Q: What is the starting design, and how does it sit on its target, a putative glutaredoxin protein?

Target: MGIHVLVRTTPPCGYCVKTKALLDMKGLAYTTEDHETPERVEAFKNAGHRSFPRVFIDDELIGGFDELQAHLQDKSSGDDDF

Starting nanobody: QVQLVESGGGLVQAGGSLRLSCAASGFTSSIDGIAWFRRAPGKEREFVAAIFLSLGVTFYTDSVKGRFTISRDHAKNTVSLQMNSLRPEDTAVYYCAADRYGVDGVEDYAYWGQGTRVTVSA

Here is the predicted structure of the unmutated complex.
Amino acid sequence: MGIHVLVRTTPPCGYCVKTKALLDMKGLAYTTEDHETPERVEAFKNAGHRSFPRVFIDDELIGGFDELQAHLQDKSSGDDDF
Amino acid sequence: QVQLVESGGGLVQAGGSLRLSCAASGFTSSIDGIAWFRRAPGKEREFVAAIFLSLGVTFYTDSVKGRFTISRDHAKNTVSLQMNSLRPEDTAVYYCAADRYGVDGVEDYAYWGQGTRVTVSA
């Protein structure tokens, strides 16, 4: 499962923080694209994105934190895995 | 309504310390992220530090790392910014701001205090 997250880091975004924390807690590997400058945020908007974070799983946009949380609950059958 | 009130600003010599406090009141159950921003004379407002209360995660802009510490005082329901090793370039009006939990966006934080002045003399 390839997880890639578009995040805003300056200033930090609350849902971006929650998303990274959720993935870390689940022990899932992910990559991020950090949006640290006004130019990068503008490019994000010009690409049609309206909010941070944007979560991709296997190159498919699934949404933000709420969608990721729901996705992982459907995939997780092992509440007792750790 | 959420209300944010800053305190603790003042005049200090370079190398000195100040502790800023941000008190939140009103309907604070929708608040998770609390941050400090600053506006120096002739400059745009810049991010300084943030804490996300539910996770306890903190963030700092590079120029203050190792000198400033953001923390939560559960007993007083406040967020503080301990500023050590102050430099003249830290002179600014410091604003407390809060995000609204449950709002995705590219927007800045939703709630802002009126600011507290910090002056660091050489």

A: Every structure and change in binding here is a prediction, not a measurement. Numbering runs sequentially along each chain, without an antibody scheme.

The binder's Phe37, Phe47, Phe52, Phe59 and Tyr109 gather around the target's Pro11–Pro12 loop. CDR2 also meets target Val17 and Lys18 in the adjoining helix, while CDR3 reaches from that helix to Arg8, Phe44 and Lys45.

Q: True or false: relative to the start, D32M with S54E would favor binding.

A: True, as predicted, and both are carried forward. Neither original residue has a steady contact. In CDR1, Met32 now rests against target Gly14, Tyr15 and Lys18, and in CDR2, Glu54 forms a salt bridge with that lysine. Binder Asp99 gains a hydrogen bond to the Gly14 backbone, while Leu55 loses its packing. Either replacement could account for the gain.

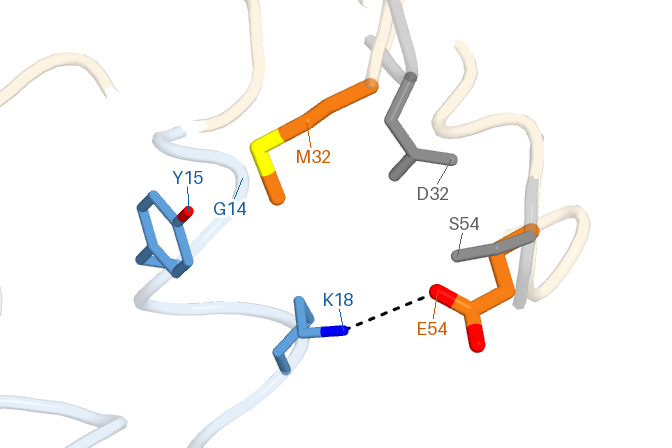
D32M and S54E beside target Gly14, Tyr15 and Lys18, with old side chains gray, new ones orange and target residues blue. Throughout, dashed lines are the polar contacts of just the one model drawn; some don't hold up in repeat predictions, and the text doesn't count them.

Q: For G105R, in which direction does binding move?

A: Sharply downward, in the prediction. Gly105 in CDR3 only grazes target Arg50, Ser51 and Phe52, and the variant cannot be placed reliably. A long, positive side chain may be unwelcome near the target's arginines.

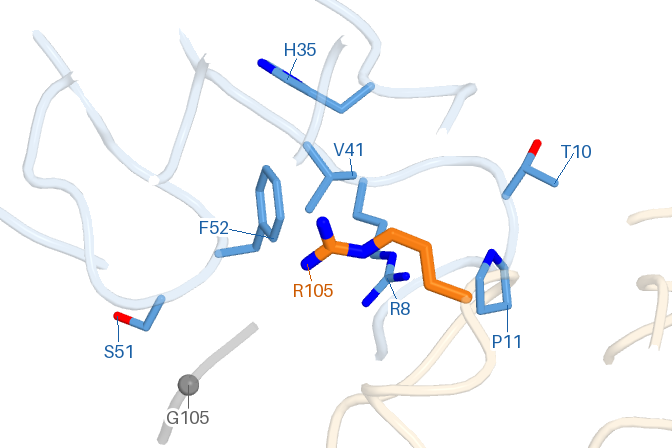
G105R laid onto the earlier design's pose, near target Arg8, Ser51 and Phe52.

Q: What is the verdict on F52L: tighter, looser or the same?

A: Looser, as modelled. The binder's Phe52, in CDR2, covers target Pro12, Cys13, Gly14 and Val17. Leucine reaches only the last two, and binder Met32 loses target Lys18. The broad ring seems better at spanning loop and helix.

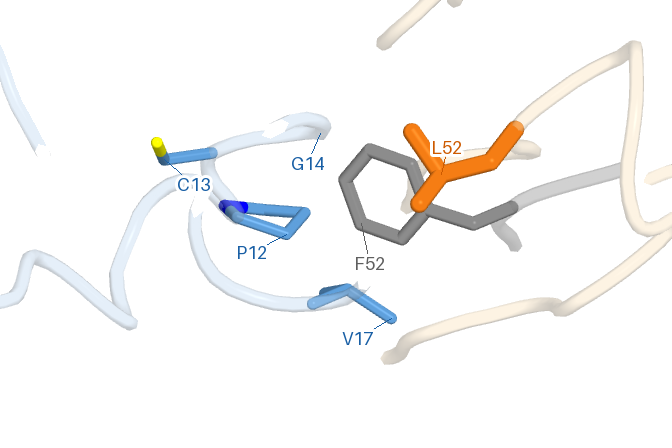
F52L beside target Pro12, Cys13, Gly14 and Val17.

Q: Does A50L with Y109N improve binding?

A: No, it is a large predicted regression, with no dependable pose. Beforehand, Ala50 in CDR2 brushes target Pro12, while Tyr109 in CDR3 lies against Pro11 and hydrogen-bonds to the Pro12 backbone. Losing the ring, crowding by leucine, or both could be responsible.

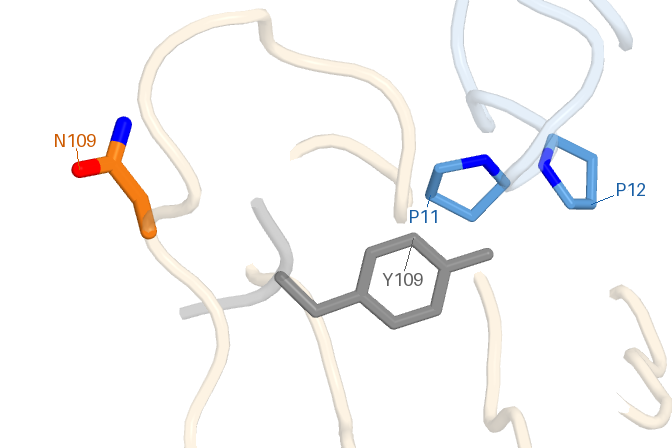
Y109N laid onto the earlier design's pose, beside target Pro11 and Pro12.

Q: True or false: A50S would favor binding.

A: False; predicted binding is about the same. Serine, like alanine, makes only glancing contact with target Pro12, so its hydroxyl appears to add little. Alanine stays.

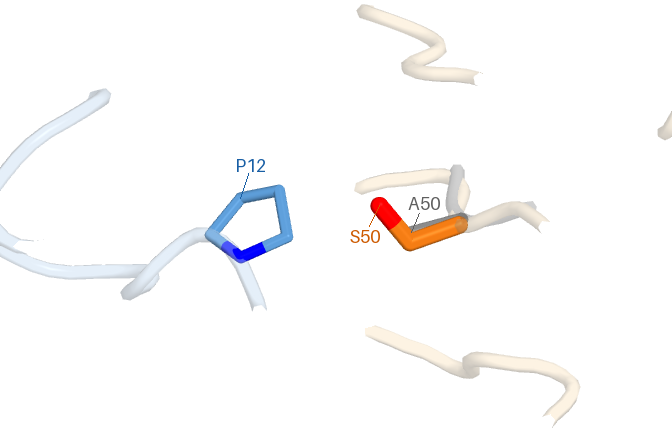
A50S beside target Pro12.

Q: Which way does binding go with D108P?

A: Upward: predicted binding improves, making this the best design so far. In CDR3, Asp108 gives up a salt bridge with target Arg8, and proline settles against Pro11 and Cys13. Binder Glu107 takes over the bridge, and Tyr101 gains packing on target Lys18 as Met32 loses it. The benefit plausibly comes from adding nonpolar contact while Arg8 remains paired.

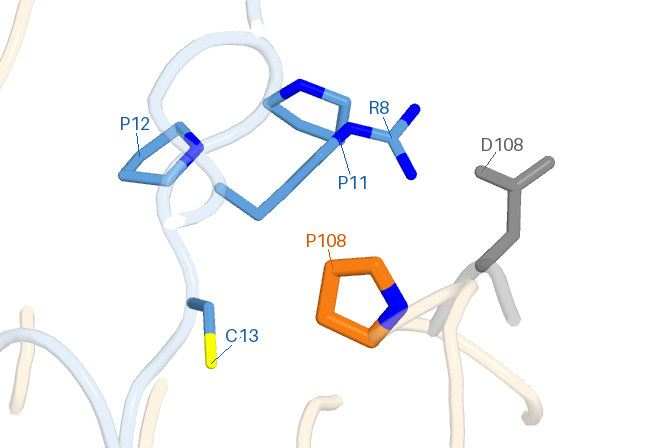
D108P, with the old binder laid onto the new pose, beside target Arg8, Pro11, Pro12 and Cys13.

Q: Is V106Y tighter, looser or the same?

A: Looser, by prediction. Val106 in CDR3 nestles among target Phe44, Lys45, Arg50 and Phe52, its backbone hydrogen-bonded to Arg8. Tyrosine keeps most of this and adds a bond to the target's His49 backbone, but loses Phe52. Compact valine probably fits better.

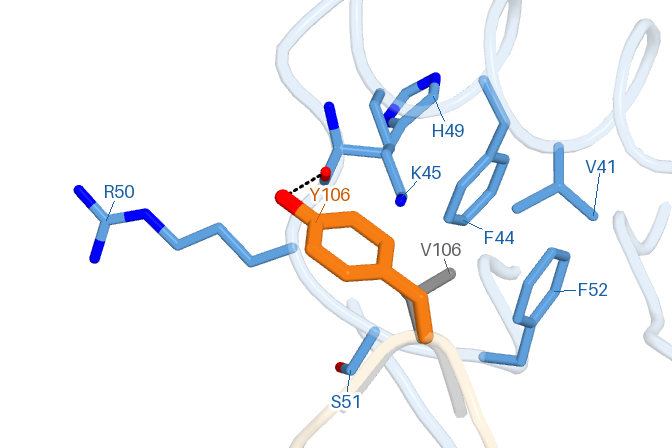
V106Y among target Phe44, Lys45, His49, Arg50 and Phe52.

Q: Is V106Y an improvement when paired with D99E?

A: No, it is a computed regression from the best design so far. Glu99 in CDR3 preserves aspartate's bond to the target's Gly14 backbone, and Tyr106 again gains target His49 and loses Phe52. Binder Gly105 loses a backbone hydrogen bond to that same phenylalanine, and Met32 replaces Tyr101 against target Lys18. Tyr106 is the likelier cause, given its effect alone.

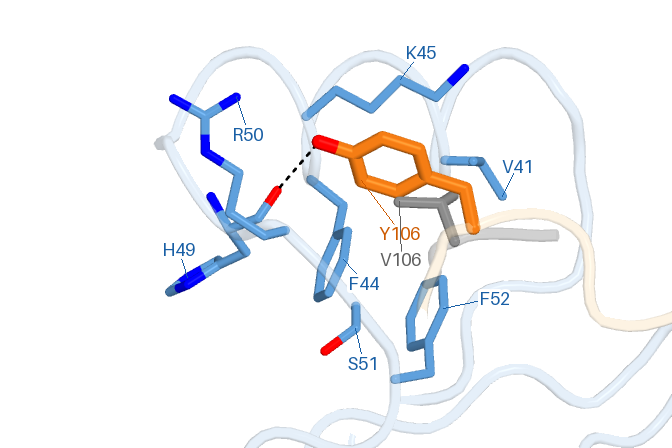
V106Y beside target Val41, Phe44, His49 and Phe52.

Q: True or false: L55A with G105D would favor binding.

A: False; the pair is expected to disfavor it. In CDR2, Ala55 loses leucine's faint contact with target Val17 and Ala21. Asp105 lacks glycine's backbone bond to target Phe52. Binder Pro108 also leaves target Pro11, although Asp104 gains a hydrogen bond to target Ser51. The two replacements' effects cannot be separated.

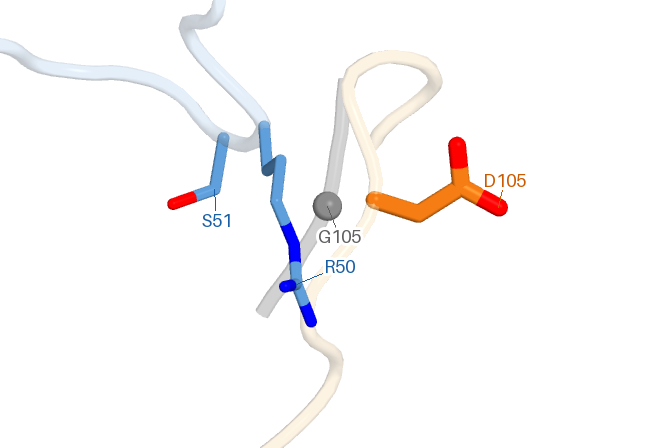
G105D beside target Arg50 and Ser51.

Q: What direction does binding take with D104Y?

A: Upward in the model, and the replacement is kept. Asp104 in CDR3 only skims target Tyr15 and Ser51. Tyrosine packs against Tyr15 and hydrogen-bonds to target Asp66, while binder Met32 regains target Lys18. A ring tipped with a hydroxyl seems to suit this aromatic and acidic pair.

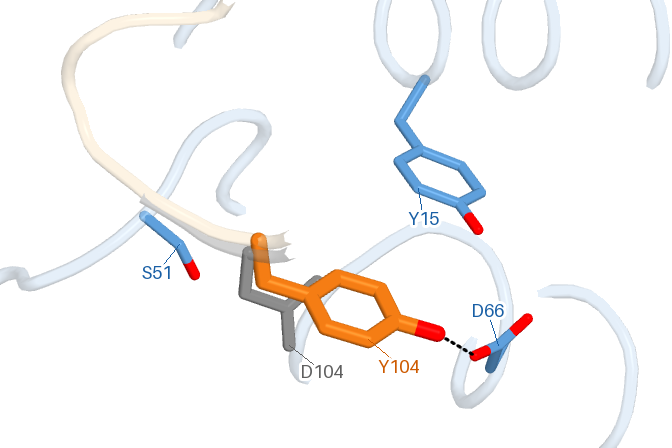
D104Y beside target Tyr15, Ser51 and Asp66.

Q: Tighter, looser or the same for G105E?

A: About the same, as computed, so glycine stays. The backbone bond to target Phe52 disappears, while binder Tyr104 gains a hydrogen bond to target Tyr15, perhaps compensating. Position 105 can evidently accept a side chain.

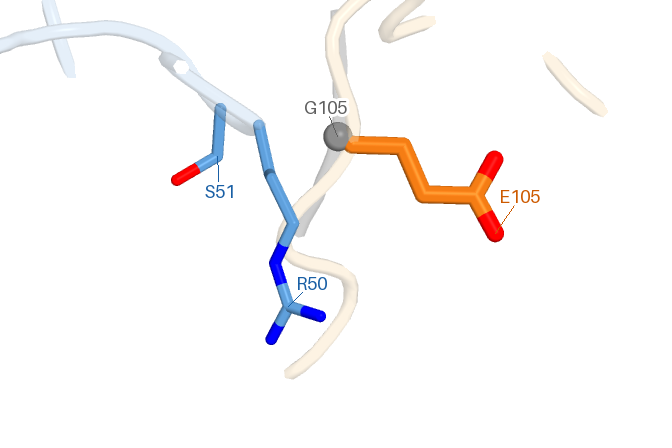
G105E beside target Arg50 and Ser51.

Q: Does Y109L represent an improvement?

A: No, predicted binding falls steeply, and the binder's placement becomes uncertain. Leucine has neither the ring that meets target Pro11 nor a hydroxyl for the Pro12 backbone. Being hydrophobic is apparently not enough here.

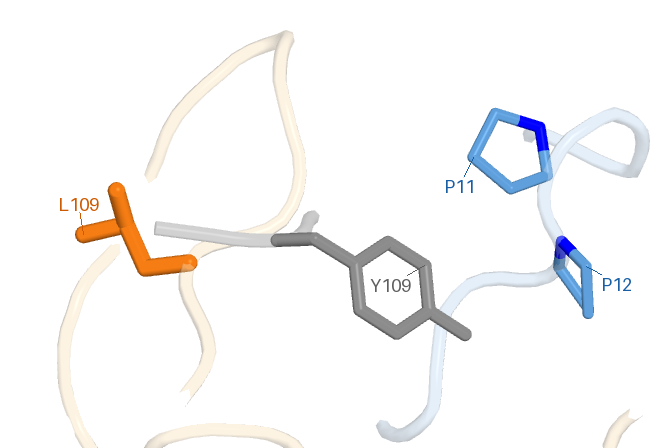
Y109L laid onto the earlier design's pose, beside target Pro11 and Pro12.

Q: True or false: M32V would favor binding.

A: False; it is predicted to disfavor binding strongly. Methionine touches target Gly14, Tyr15 and Lys18, but valine retains only Gly14, probably for lack of reach. A new hydrogen bond from binder Tyr104 to target Tyr15 does not make up the difference.

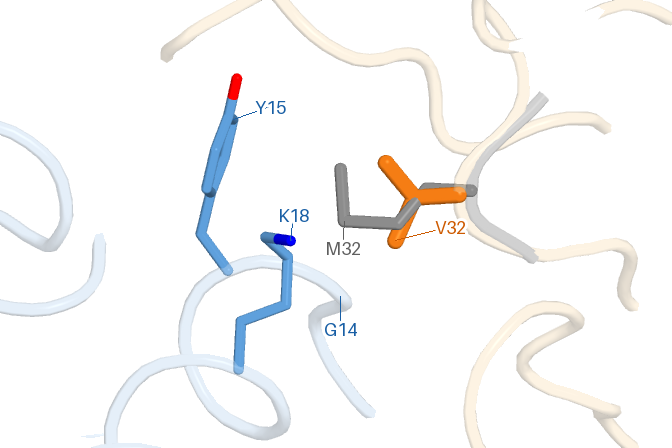
M32V beside target Gly14, Tyr15 and Lys18.

Q: For F52Y, which way does binding shift?

A: Far downward, in the prediction. Tyrosine keeps phenylalanine's packing and adds hydrogen bonds to the backbone of target Pro12 and Gly14, but binder Tyr109 loses its own bond to Pro12. The hydroxyls may compete, though the contacts hardly explain so large a drop.

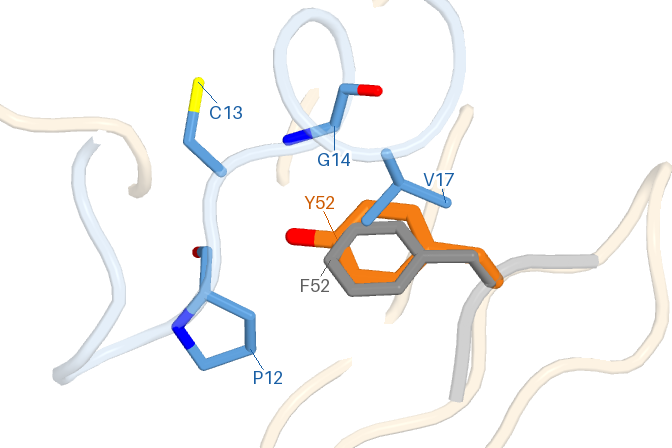
F52Y beside target Pro12, Cys13, Gly14 and Val17.

Q: What is the verdict on M32T?

A: Much looser, as modelled. Threonine scarcely reaches target Gly14 and loses Tyr15 and Lys18. Like valine, it is short and branches near the backbone, which again suggests that methionine's length and flexibility matter.

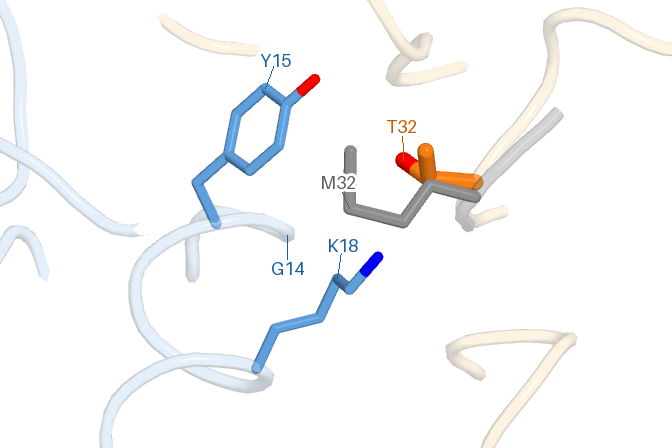
M32T beside target Gly14, Tyr15 and Lys18.

Q: Is E107V an improvement?

A: No, a predicted regression. Glu107 in CDR3 forms the salt bridge with target Arg8, which valine merely brushes. Binder Tyr104 gains a hydrogen bond to target Tyr15, but the lost charge pairing probably matters more.

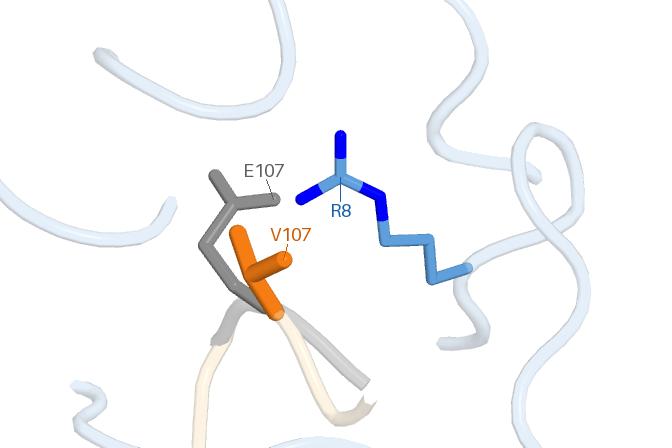
E107V beside target Arg8.

Q: True or false: E54Y with Y104K would favor binding.

A: False; computed binding is far weaker. Tyr54 forfeits the salt bridge with target Lys18. Lys104 still lies against target Tyr15 and turns the hydrogen bond with Asp66 into a salt bridge. Binder Met32 and Pro108 lose target Lys18 and Pro11, respectively. Uncovering Lys18 may be costly, but neither replacement is seen alone.

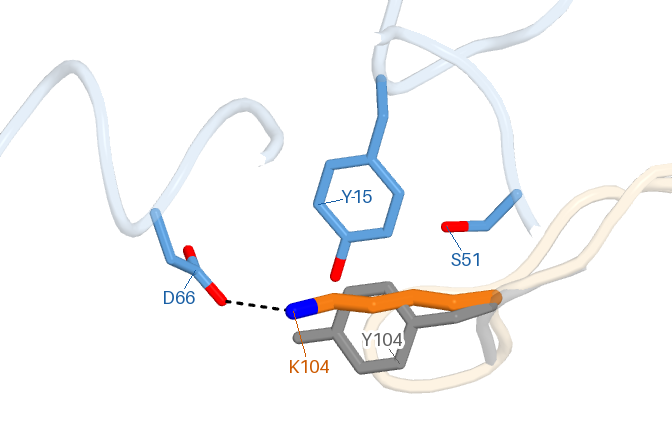
Y104K beside target Tyr15, Ser51 and Asp66.

Q: In which direction does G102Y move binding?

A: Neither way appreciably, by prediction, so it is not kept. This CDR3 position hydrogen-bonds to target Tyr15 through its backbone with either residue, and the ring adds no steady contact.

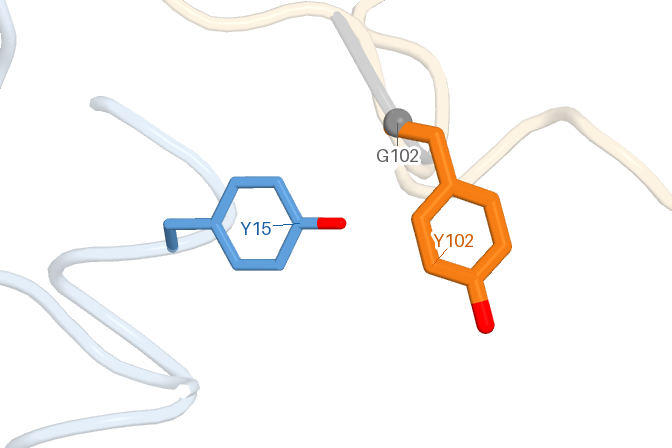
G102Y beside target Tyr15.

Q: And G102D: tighter, looser or the same?

A: Looser, as computed. Asp102 loses the backbone bond to target Tyr15, which bonds instead to the binder's Tyr101 backbone and to Tyr104. Since tyrosine is tolerated, charge or a shift in the loop is a likelier cause than size.

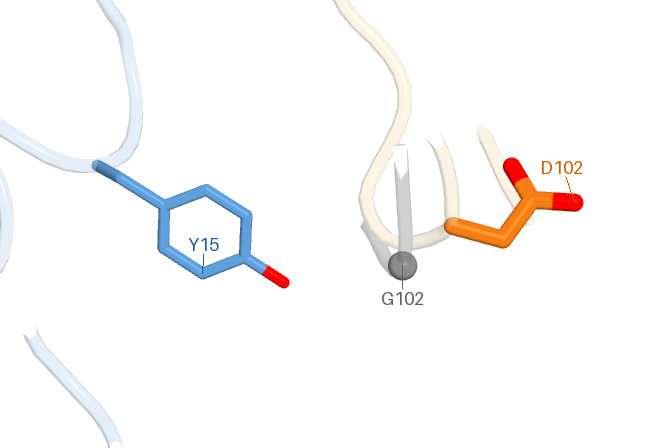
G102D beside target Tyr15.

Q: Which design is best overall?

A: The one carrying D32M, S54E, D104Y and D108P. It is predicted to bind far better than the start, with a confidently modelled interface.

Its sequence: QVQLVESGGGLVQAGGSLRLSCAASGFTSSIMGIAWFRRAPGKEREFVAAIFLELGVTFYTDSVKGRFTISRDHAKNTVSLQMNSLRPEDTAVYYCAADRYGVYGVEPYAYWGQGTRVTVSA

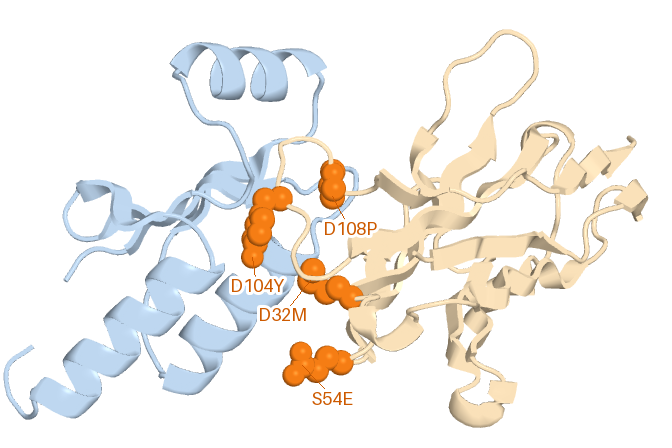
The whole final complex, with the target pale blue, the binder pale orange and side chains that differ from the start as orange spheres.

Q: What does this target want from a binder?

A: Around the target's Pro11–Pro12 loop, the predictions favor rings: the binder's Phe52 and Tyr109, joined by Phe37, Phe47, Phe59 and Pro108. Along the target's Gly14–Lys18 helix, they favor long, flexible Met32, acidic Glu54 opposite the lysine, and Tyr104 linking target Tyr15 to Asp66. Near target Arg8, they favor acidic Glu107 and compact, nonpolar Val106.

On the binder, they disfavor short, branched residues at 32, leucine or tyrosine at 52, aspartate at 102, arginine at 105, tyrosine at 106, and giving up Glu107 or Tyr109. Extra hydrogen bonds do not reliably help when existing contacts are lost in exchange.